The binder covers a patch of helix and neighbouring strand on a DUF2922 domain-containing protein from Campylobacterales, a surface that mixes charged side chains with hydrophobic ones.

The target sequence: MRYLLNVRVDGDKKRTYPIDARDETEAKERLLTRLPPKQREGVIVDTIKIDPASLVEESPFGIYSED

The starting binder, a nanobody: EVQLVESGGGVVQPGGSLRLSCAASGFTISNYAMYWYRQAAGIERELIASIFTSGGTEYVDSVKGRFTISRDNSENTMYLQMNSLRAEDTGLYYCARVGWDRIPGTVSLQASPIYWGQGTLVTVSS

The predicted pose of the binder on its target:
């Protein structure tokens, strides 16, 4: 599942990280490995949501014309 | 109180193996993401291996295939098995725990302060 994590680093600098993870908890844990060491302490996750595009990717027949 | 105690460091020849231990007390190791870092002289600590609460793992490219992070929940201990050691693996090795706290009055989560052990020295020399 791909998650979009809306975060704040270096105080209030806003970033969005796309992270593939098993669940939201793992997504937060994987976020830390994406950050430089100086940004890991105190990083704020404001929202976590599923990337809608990742759901469409799992359905290769998402567009099908009626006969 | 939260404590992390690393052990198992030593002097080994290139190509050798070591297993590091990180004994945890004051918390249940399986409820937190746990990490191994290393620090060579004159450089910042670098993250090298992660084990997530799910049991998933992640490694930096320089150790992938040579190092294995694991945990034994019954002993509340995390391990780092290091094989095919090289001179560039020399350094102080630290284990770390990171958690998350909700910011009061919001839905936002903030990474808590990182808890560190004291480090265990690994020296790889011919």
């Amino acid at each position: 599942m791909r998650y979009l994590l809306n975060v704040r680093v270096d105080g209030d600098k806003k970033r969005t990280y796309p992270i593939d993870a098993r669940d939201e908890t793992e997504a937060k844990e994987r976020l830390l490995t994406r950050l430089p060491p100086k940004q890991r302490e105190g990083v704020i996750v404001d929202t976590i949501k599923i990337d809608p595009a990742s759901l469409v990717e799992e359905s290769p027949f998402g567009i099908y014309s009626e006969d | 109180e939260v404590q992390l105690v690393e052990s198992g460091g030593g002097v080994v020849q290139p190509g050798g193996s070591l297993r590091l231990s990180c004994a945890a007390s004051g918390f249940t190791i399986s409820n937190y993401a746990m990490y191994w870092y290393r620090q060579a002289a004159g450089i910042e600590r670098e993250l090298i291996a992660s084990i997530f609460t799910s049991g998933g793992t992640e490694y930096v490219d320089s150790v992938k295939g040579r190092f294995t992070i694991s945990r034994d929940n019954s002993e509340n201990t995390m391990y780092l098995q290091m094989n095919s050691l090289r001179a560039e693996d020399t350094g102080l090795y630290y284990c770390a725990r990171v958690g998350w706290d909700r910011i009061p009055g919001t839905v936002s989560l903030q990474a808590s302060p990182i808890y560190w052990g004291q480090g265990t020295l690994v020296t790889v020399s011919s």

Every structure here, and every verdict on whether an edit helps or hurts binding, is computed rather than measured. Each step edits the running best, initially the starting binder. Residues are numbered sequentially along each chain, without an antibody scheme.

Q: In the binder's CDR3 loop, Q110 lies against target G42 and I44 and hydrogen-bonds to the G42 backbone. Is Q110→I harmful or helpful?

A: Neither, the prediction says, so the running best stays. Isoleucine keeps both packing partners without the hydrogen bond, which suggests that this bond is dispensable.

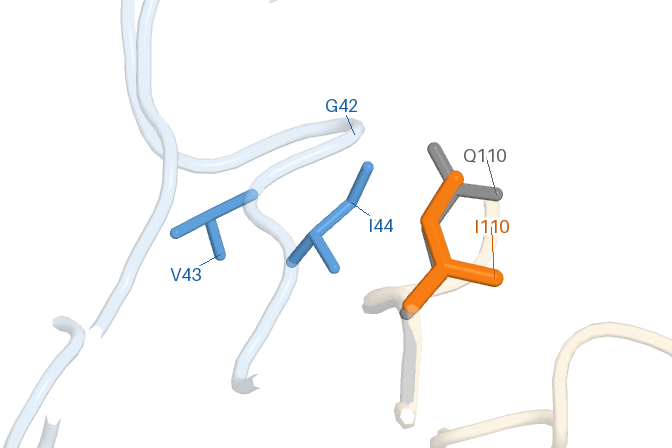
Q110→I beside target G42, V43 and I44, with the old side chain gray, the new one orange and target residues blue. Dashes in these pictures mark polar contacts in a single prediction; the description keeps to bonds found in a majority of the models.

Q: Binder Y35, in CDR1, bonds to the backbone of target E29 and touches L32. In CDR3, W100 rests on target K28, V43 and V45, while A111 pairs backbones with V43. Could Y35→M/W100→Q/A111→M give a tighter hold?

A: No, a looser hold is predicted. M111 adds packing on target L32 and V43, but M35 touches only T33, and Q100 only K28. Losing the aromatic rings may outweigh the gain, though the edits cannot be separated.

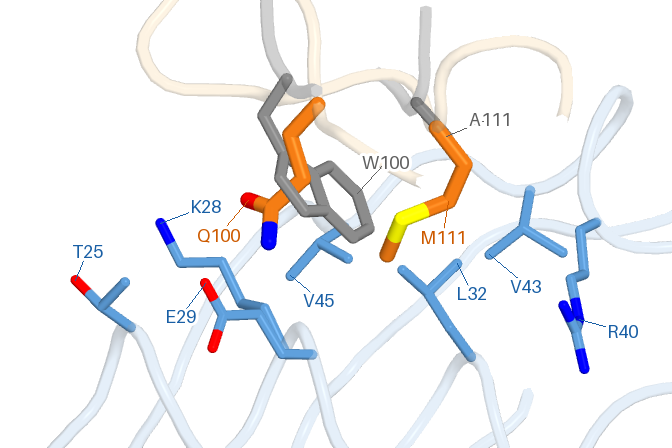
A111→M and W100→Q near target K28, L32, V43 and V45.

Q: Binder V98, in CDR3, touches target L32, while Q110 and A111 bond to the target strand at G42 and V43. Does V98→L/Q110→M/A111→Y weaken or strengthen binding?

A: It weakens predicted binding. L98 still meets target L32, and Y111 reaches L32, R40 and E41, but M110 only grazes the strand. Both hydrogen bonds disappear, a plausible cause.

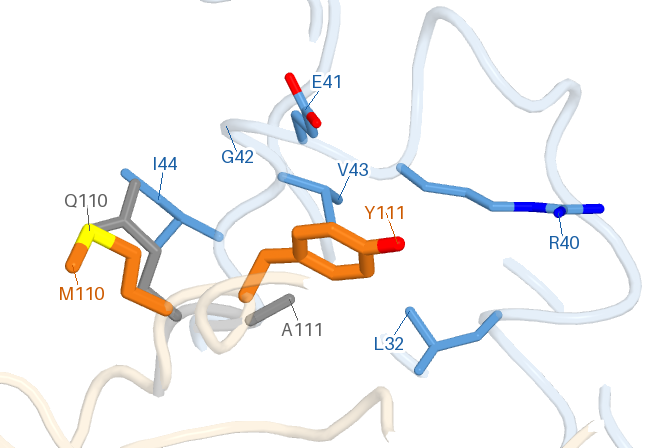
A111→Y and Q110→M near target L32 and R40 through I44.

Q: Binder T53, in CDR2, packs against target E29 and bonds to it through backbone and side chain. Any binding benefit from T53→Q?

A: Yes, a predicted benefit, and this becomes the running best. Glutamine makes the same kinds of contact with target E29, so the contacts leave the gain unexplained.

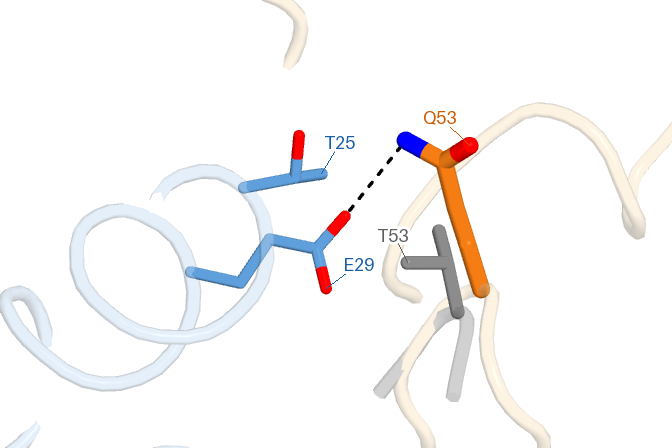
T53→Q beside target T25 and E29.

Q: Binder Y35 and Q53 both bond to target E29, and S108 in CDR3 bonds to target D46. With Y35→L/Q53→N/S108→L, would the complex be more or less stable?

A: Less stable, as modelled. The new side chains settle against target T33, T25 and I44 respectively, and of those bonds only the one from the backbone at binder position 53 survives. The new packing probably cannot repay the lost polar contacts.

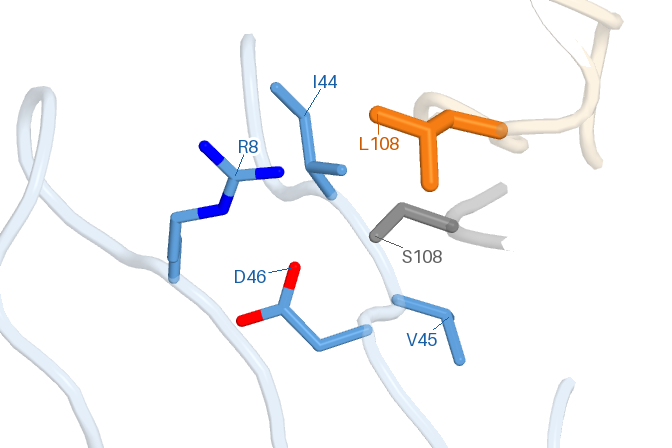
S108→L near target R8, I44, V45 and D46.

Q: Binder I103, in CDR3, leans on target I44. Is I103→Y harmful or helpful?

A: Harmful, by the computation. Tyrosine still touches target I44, so no lost contact explains it; perhaps a compact aliphatic group fits better than a long ring.

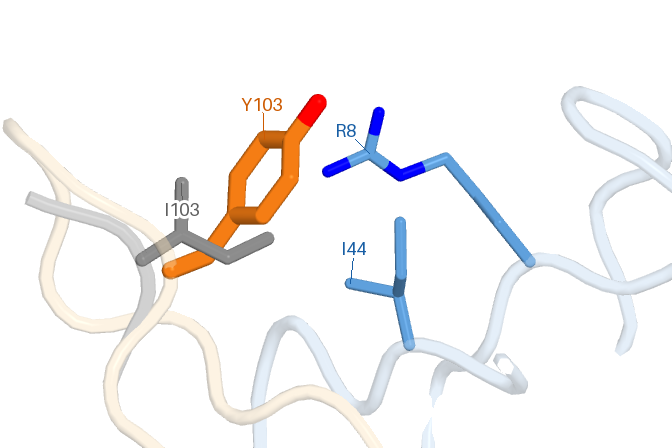
I103→Y beside target R8 and I44.

Q: Binder E58, in CDR2, forms salt bridges with target R30 and R34 and a hydrogen bond with T33. Could E58→R tighten the hold?

A: No, the hold is expected to loosen. Arginine still lies against target T33, but the bridges and bond vanish and its positive charge sits near R30. Attraction has probably turned into repulsion.

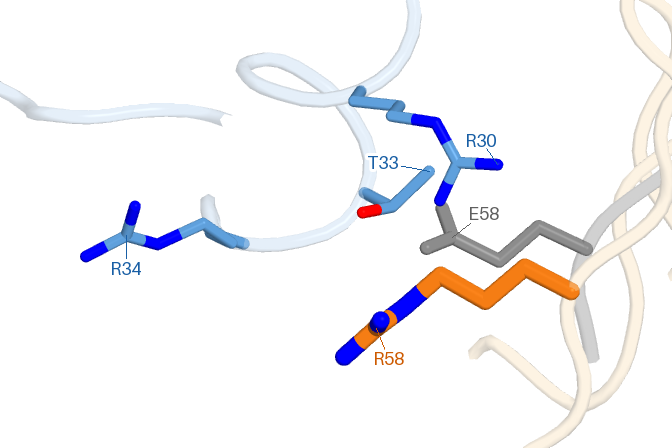
E58→R facing target R30, T33 and R34.

Q: Binder S54, also in CDR2, hydrogen-bonds to target E26. Does S54→D weaken or strengthen binding?

A: Predicted binding weakens sharply, and no reliable placement of the binder emerges. Judging from the earlier structure, aspartate would replace a hydrogen-bond donor with a negative charge beside the acidic target E26.

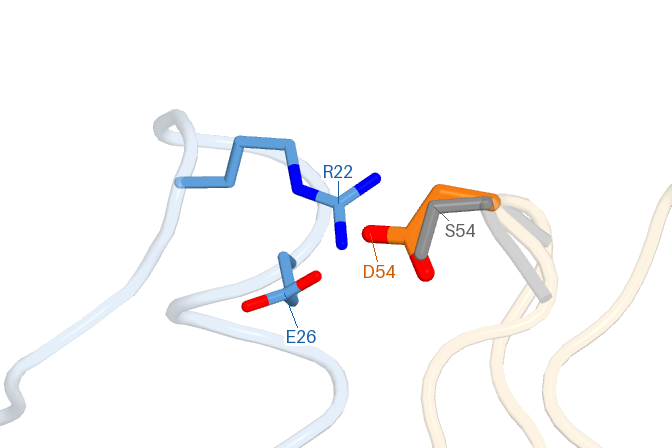
S54→D laid onto the earlier design's pose, near target R22 and E26.

Q: Binder A111 sits close enough to target V43 for their backbones to bond. Any benefit from A111→W?

A: None; it is a large predicted liability, and the modelled complex is too uncertain to read contacts from. Tryptophan may be too bulky to let the backbones meet. Methionine and tyrosine here also appear in poorer variants, though alongside other edits.

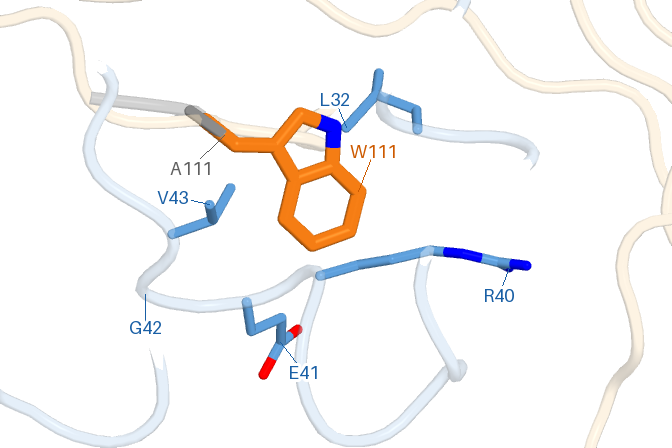
A111→W near target L32 and R40 through V43.

Q: Binder Y35 engages target E29 and L32, T57 in CDR2 brushes target R30, and I103 meets target I44. Would Y35→K/T57→Q/I103→L make the complex more or less stable?

A: Far less stable in the prediction, with no trustworthy binding geometry. A charge in place of a ring beside hydrophobic target L32 is one suspect, but any of the edits could contribute.

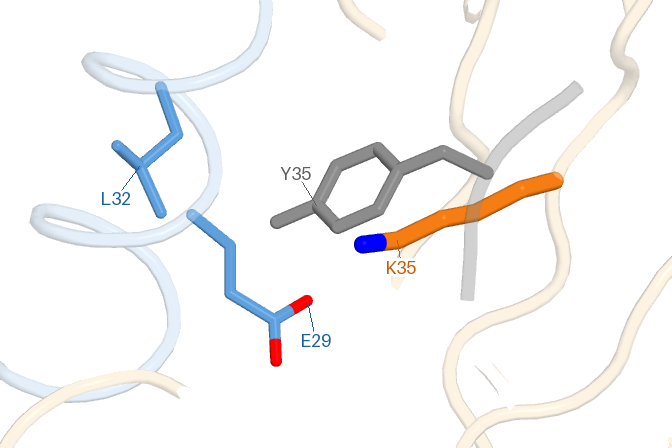
Y35→K beside target E29 and L32.

Q: Binder W100 spans target K28 on the helix and V43 and V45 on the strand. Is W100→T harmful or helpful?

A: Very harmful, as computed, and the binder's position becomes uncertain. Threonine is presumably too small to cover this largely hydrophobic stretch, much as glutamine in the earlier combination misses both valines.

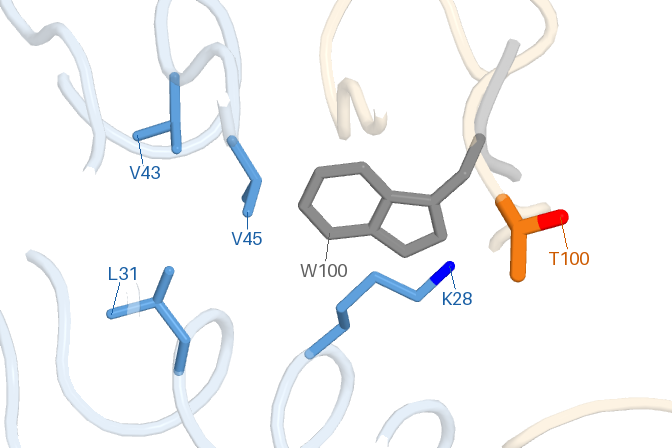
W100→T near target K28, L31, V43 and V45.

Q: Binder Q53 both bonds to target E29 and packs against it. Could Q53→S give a tighter hold?

A: No, the modelled hold is looser. Serine keeps the hydrogen bonds but loses the packing, and contacts elsewhere with target L32, R40 and E41 lapse. It seems to lack the carbon surface that threonine and glutamine offer.

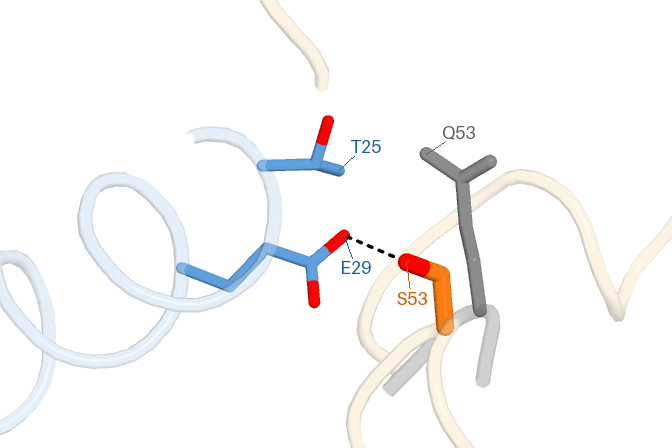
Q53→S beside target T25 and E29.

Q: Binder I114, late in CDR3, rests against target E41. Does I114→Y weaken or strengthen binding?

A: Neither; predicted binding is steady, and the edit is not kept. Tyrosine retains the contact, and binder A111 gains a backbone bond to target G42 without evident benefit. There appears to be room for a ring here.

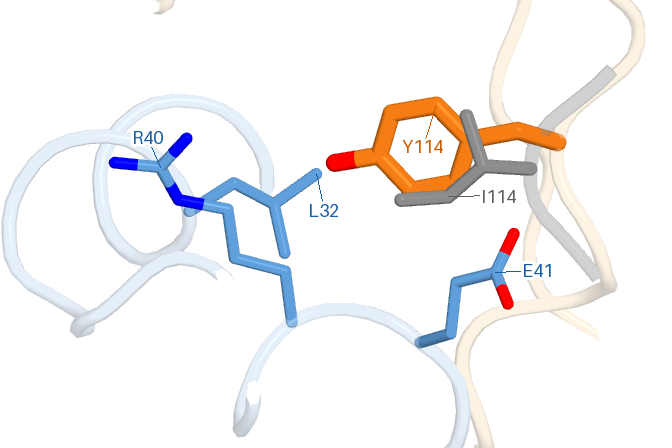
I114→Y near target L32, R40 and E41.

Q: Binder F52, in CDR2, lies across target E26, E29 and R30. Any benefit from F52→E?

A: None. It is computed to be a severe liability, leaving no dependable model of the complex. The ring probably rests on the carbon stems of those charged residues, whereas glutamate would offer less surface and face two like charges.

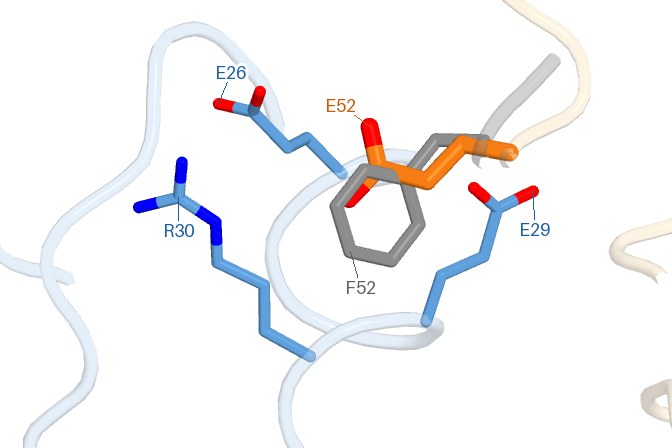
F52→E facing target E26, E29 and R30.

Q: Binder V107, in CDR3, only skims target D46. If V107→N went in, would the complex be more or less stable?

A: About equally stable, by prediction, so valine stays. Asparagine is just as marginal a neighbour of target D46, suggesting that this side chain carries little of the interface.

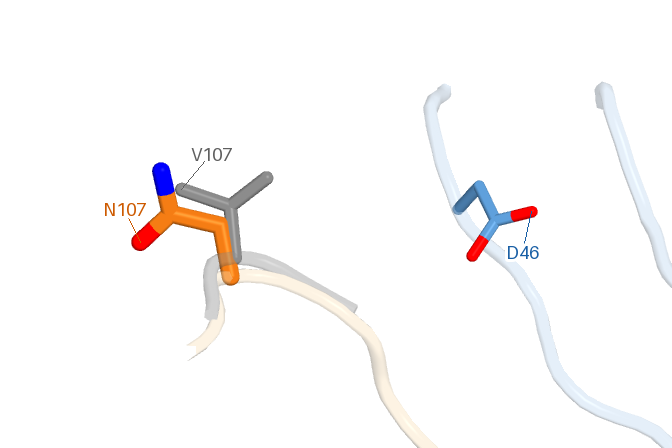
V107→N beside target D46.

Q: Binder Q53 grips target E29, Q110 lies on target G42 and I44, and P113 in CDR3 hardly reaches target E41. Is Q53→T/Q110→I/P113→R harmful or helpful?

A: Helpful, the prediction says, and all three edits enter the running best. T53 and I110 keep those partners, and binder A111 gains a backbone bond to target G42. Only R113 distinguishes this design from the neutral variant of the first step, which points to the arginine. It scarcely contacts target E41, but may attract it at a distance.

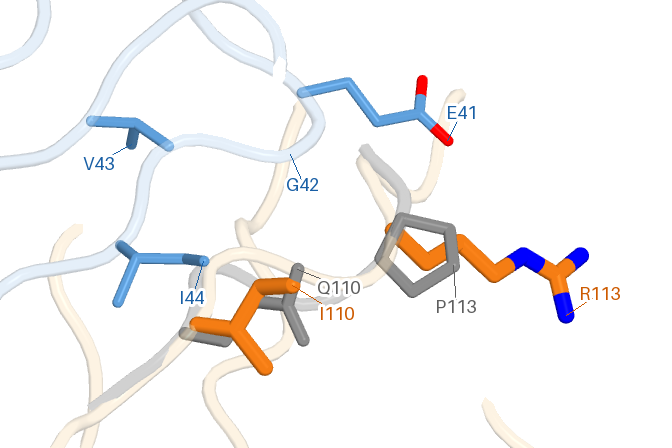
Q110→I and P113→R along target E41 through I44.

Q: Binder I110 now packs against target G42 and I44. Could I110→P tighten the hold?

A: No, a much looser hold is predicted. Proline keeps that packing, but binder L109 loses its backbone bond to target V45, and binder I103 and Y35 slip off target I44 and L32. Since glutamine and isoleucine are both tolerated, proline's constrained backbone probably distorts the pairing with the strand.

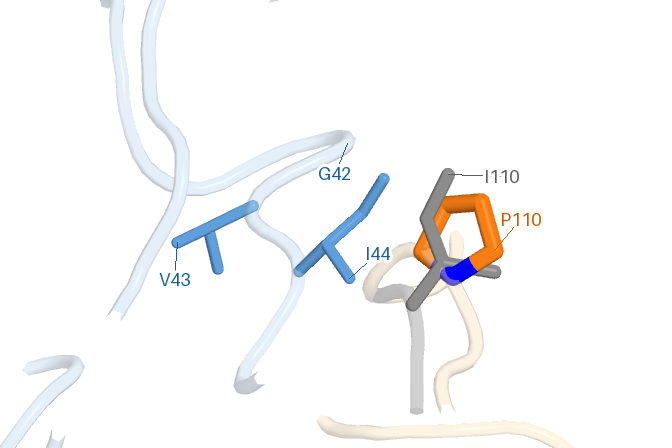
I110→P beside target G42, V43 and I44.

Q: Binder Y35 and S108 hydrogen-bond to target E29 and D46 respectively, and R113 hovers near target E41. Does Y35→F/S108→A/R113→Y weaken or strengthen binding?

A: It weakens computed binding. F35 keeps target L32, while A108 and Y113 make only glancing contact. Both hydrogen bonds and a positive charge go together, so each could share the blame.

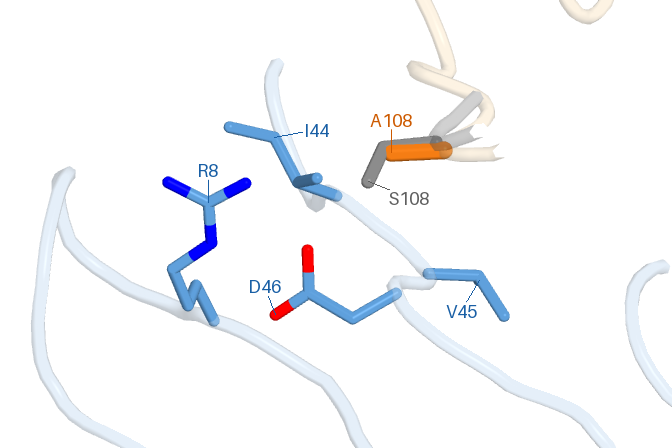
S108→A near target R8, I44, V45 and D46.

Q: Binder G99, in CDR3, has no consistent contact with the target. Any benefit from G99→Q?

A: Yes, a predicted benefit, and the edit is kept. Glutamine makes no lasting target contact either, though binder S54 gains packing against target R22. The contacts give no clear explanation; replacing a flexible glycine may steady the loop next to binder W100.

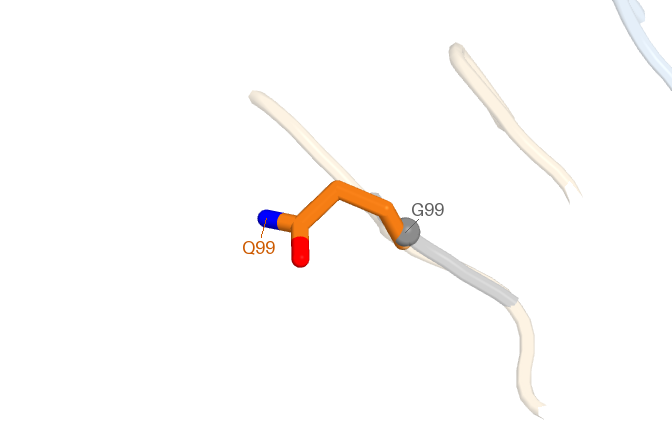
G99→Q, with no target residue close enough to be drawn.

The overall best carries G99→Q/Q110→I/P113→R, with position 53 back at threonine. It is predicted to bind far better than the start, through a confidently modelled interface.

Its sequence: EVQLVESGGGVVQPGGSLRLSCAASGFTISNYAMYWYRQAAGIERELIASIFTSGGTEYVDSVKGRFTISRDNSENTMYLQMNSLRAEDTGLYYCARVQWDRIPGTVSLIASRIYWGQGTLVTVSS

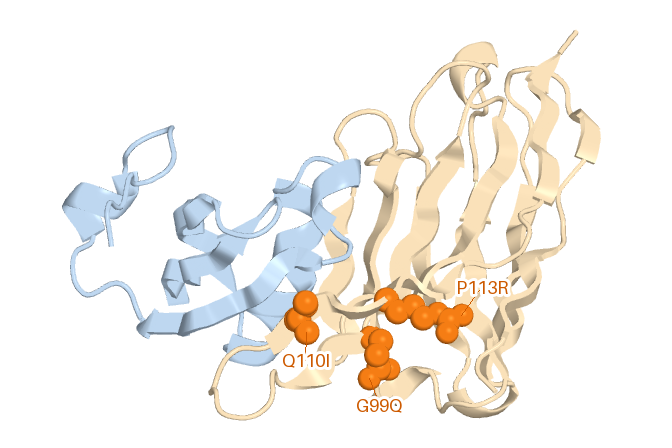
The whole final complex, with the target pale blue, the binder pale orange and the side chains that differ from the start as orange spheres.

What, then, does this target want? Along its helix, the predictions favor aromatic surface at binder F52 and Y35, a small hydrogen-bond donor at 54 for target E26, and an acid at 58 for target R30 and R34. Binder position 53 does best with a side chain that both bonds to and packs against target E29, as glutamine and threonine do.

Along the strand, they favor a large hydrophobic ring at binder 100, isoleucine at 103, and backbone pairing through L109 and a small A111, probably helped by S108 bonding to target D46. Glutamine at binder 99 and arginine at 113 seem to help with little or no direct contact, while 107, 110 and 114 allow some variation. The predictions argue against acids at binder 52 or 54, a positive charge at 58, a small residue at 100, proline at 110 and bulk at 111.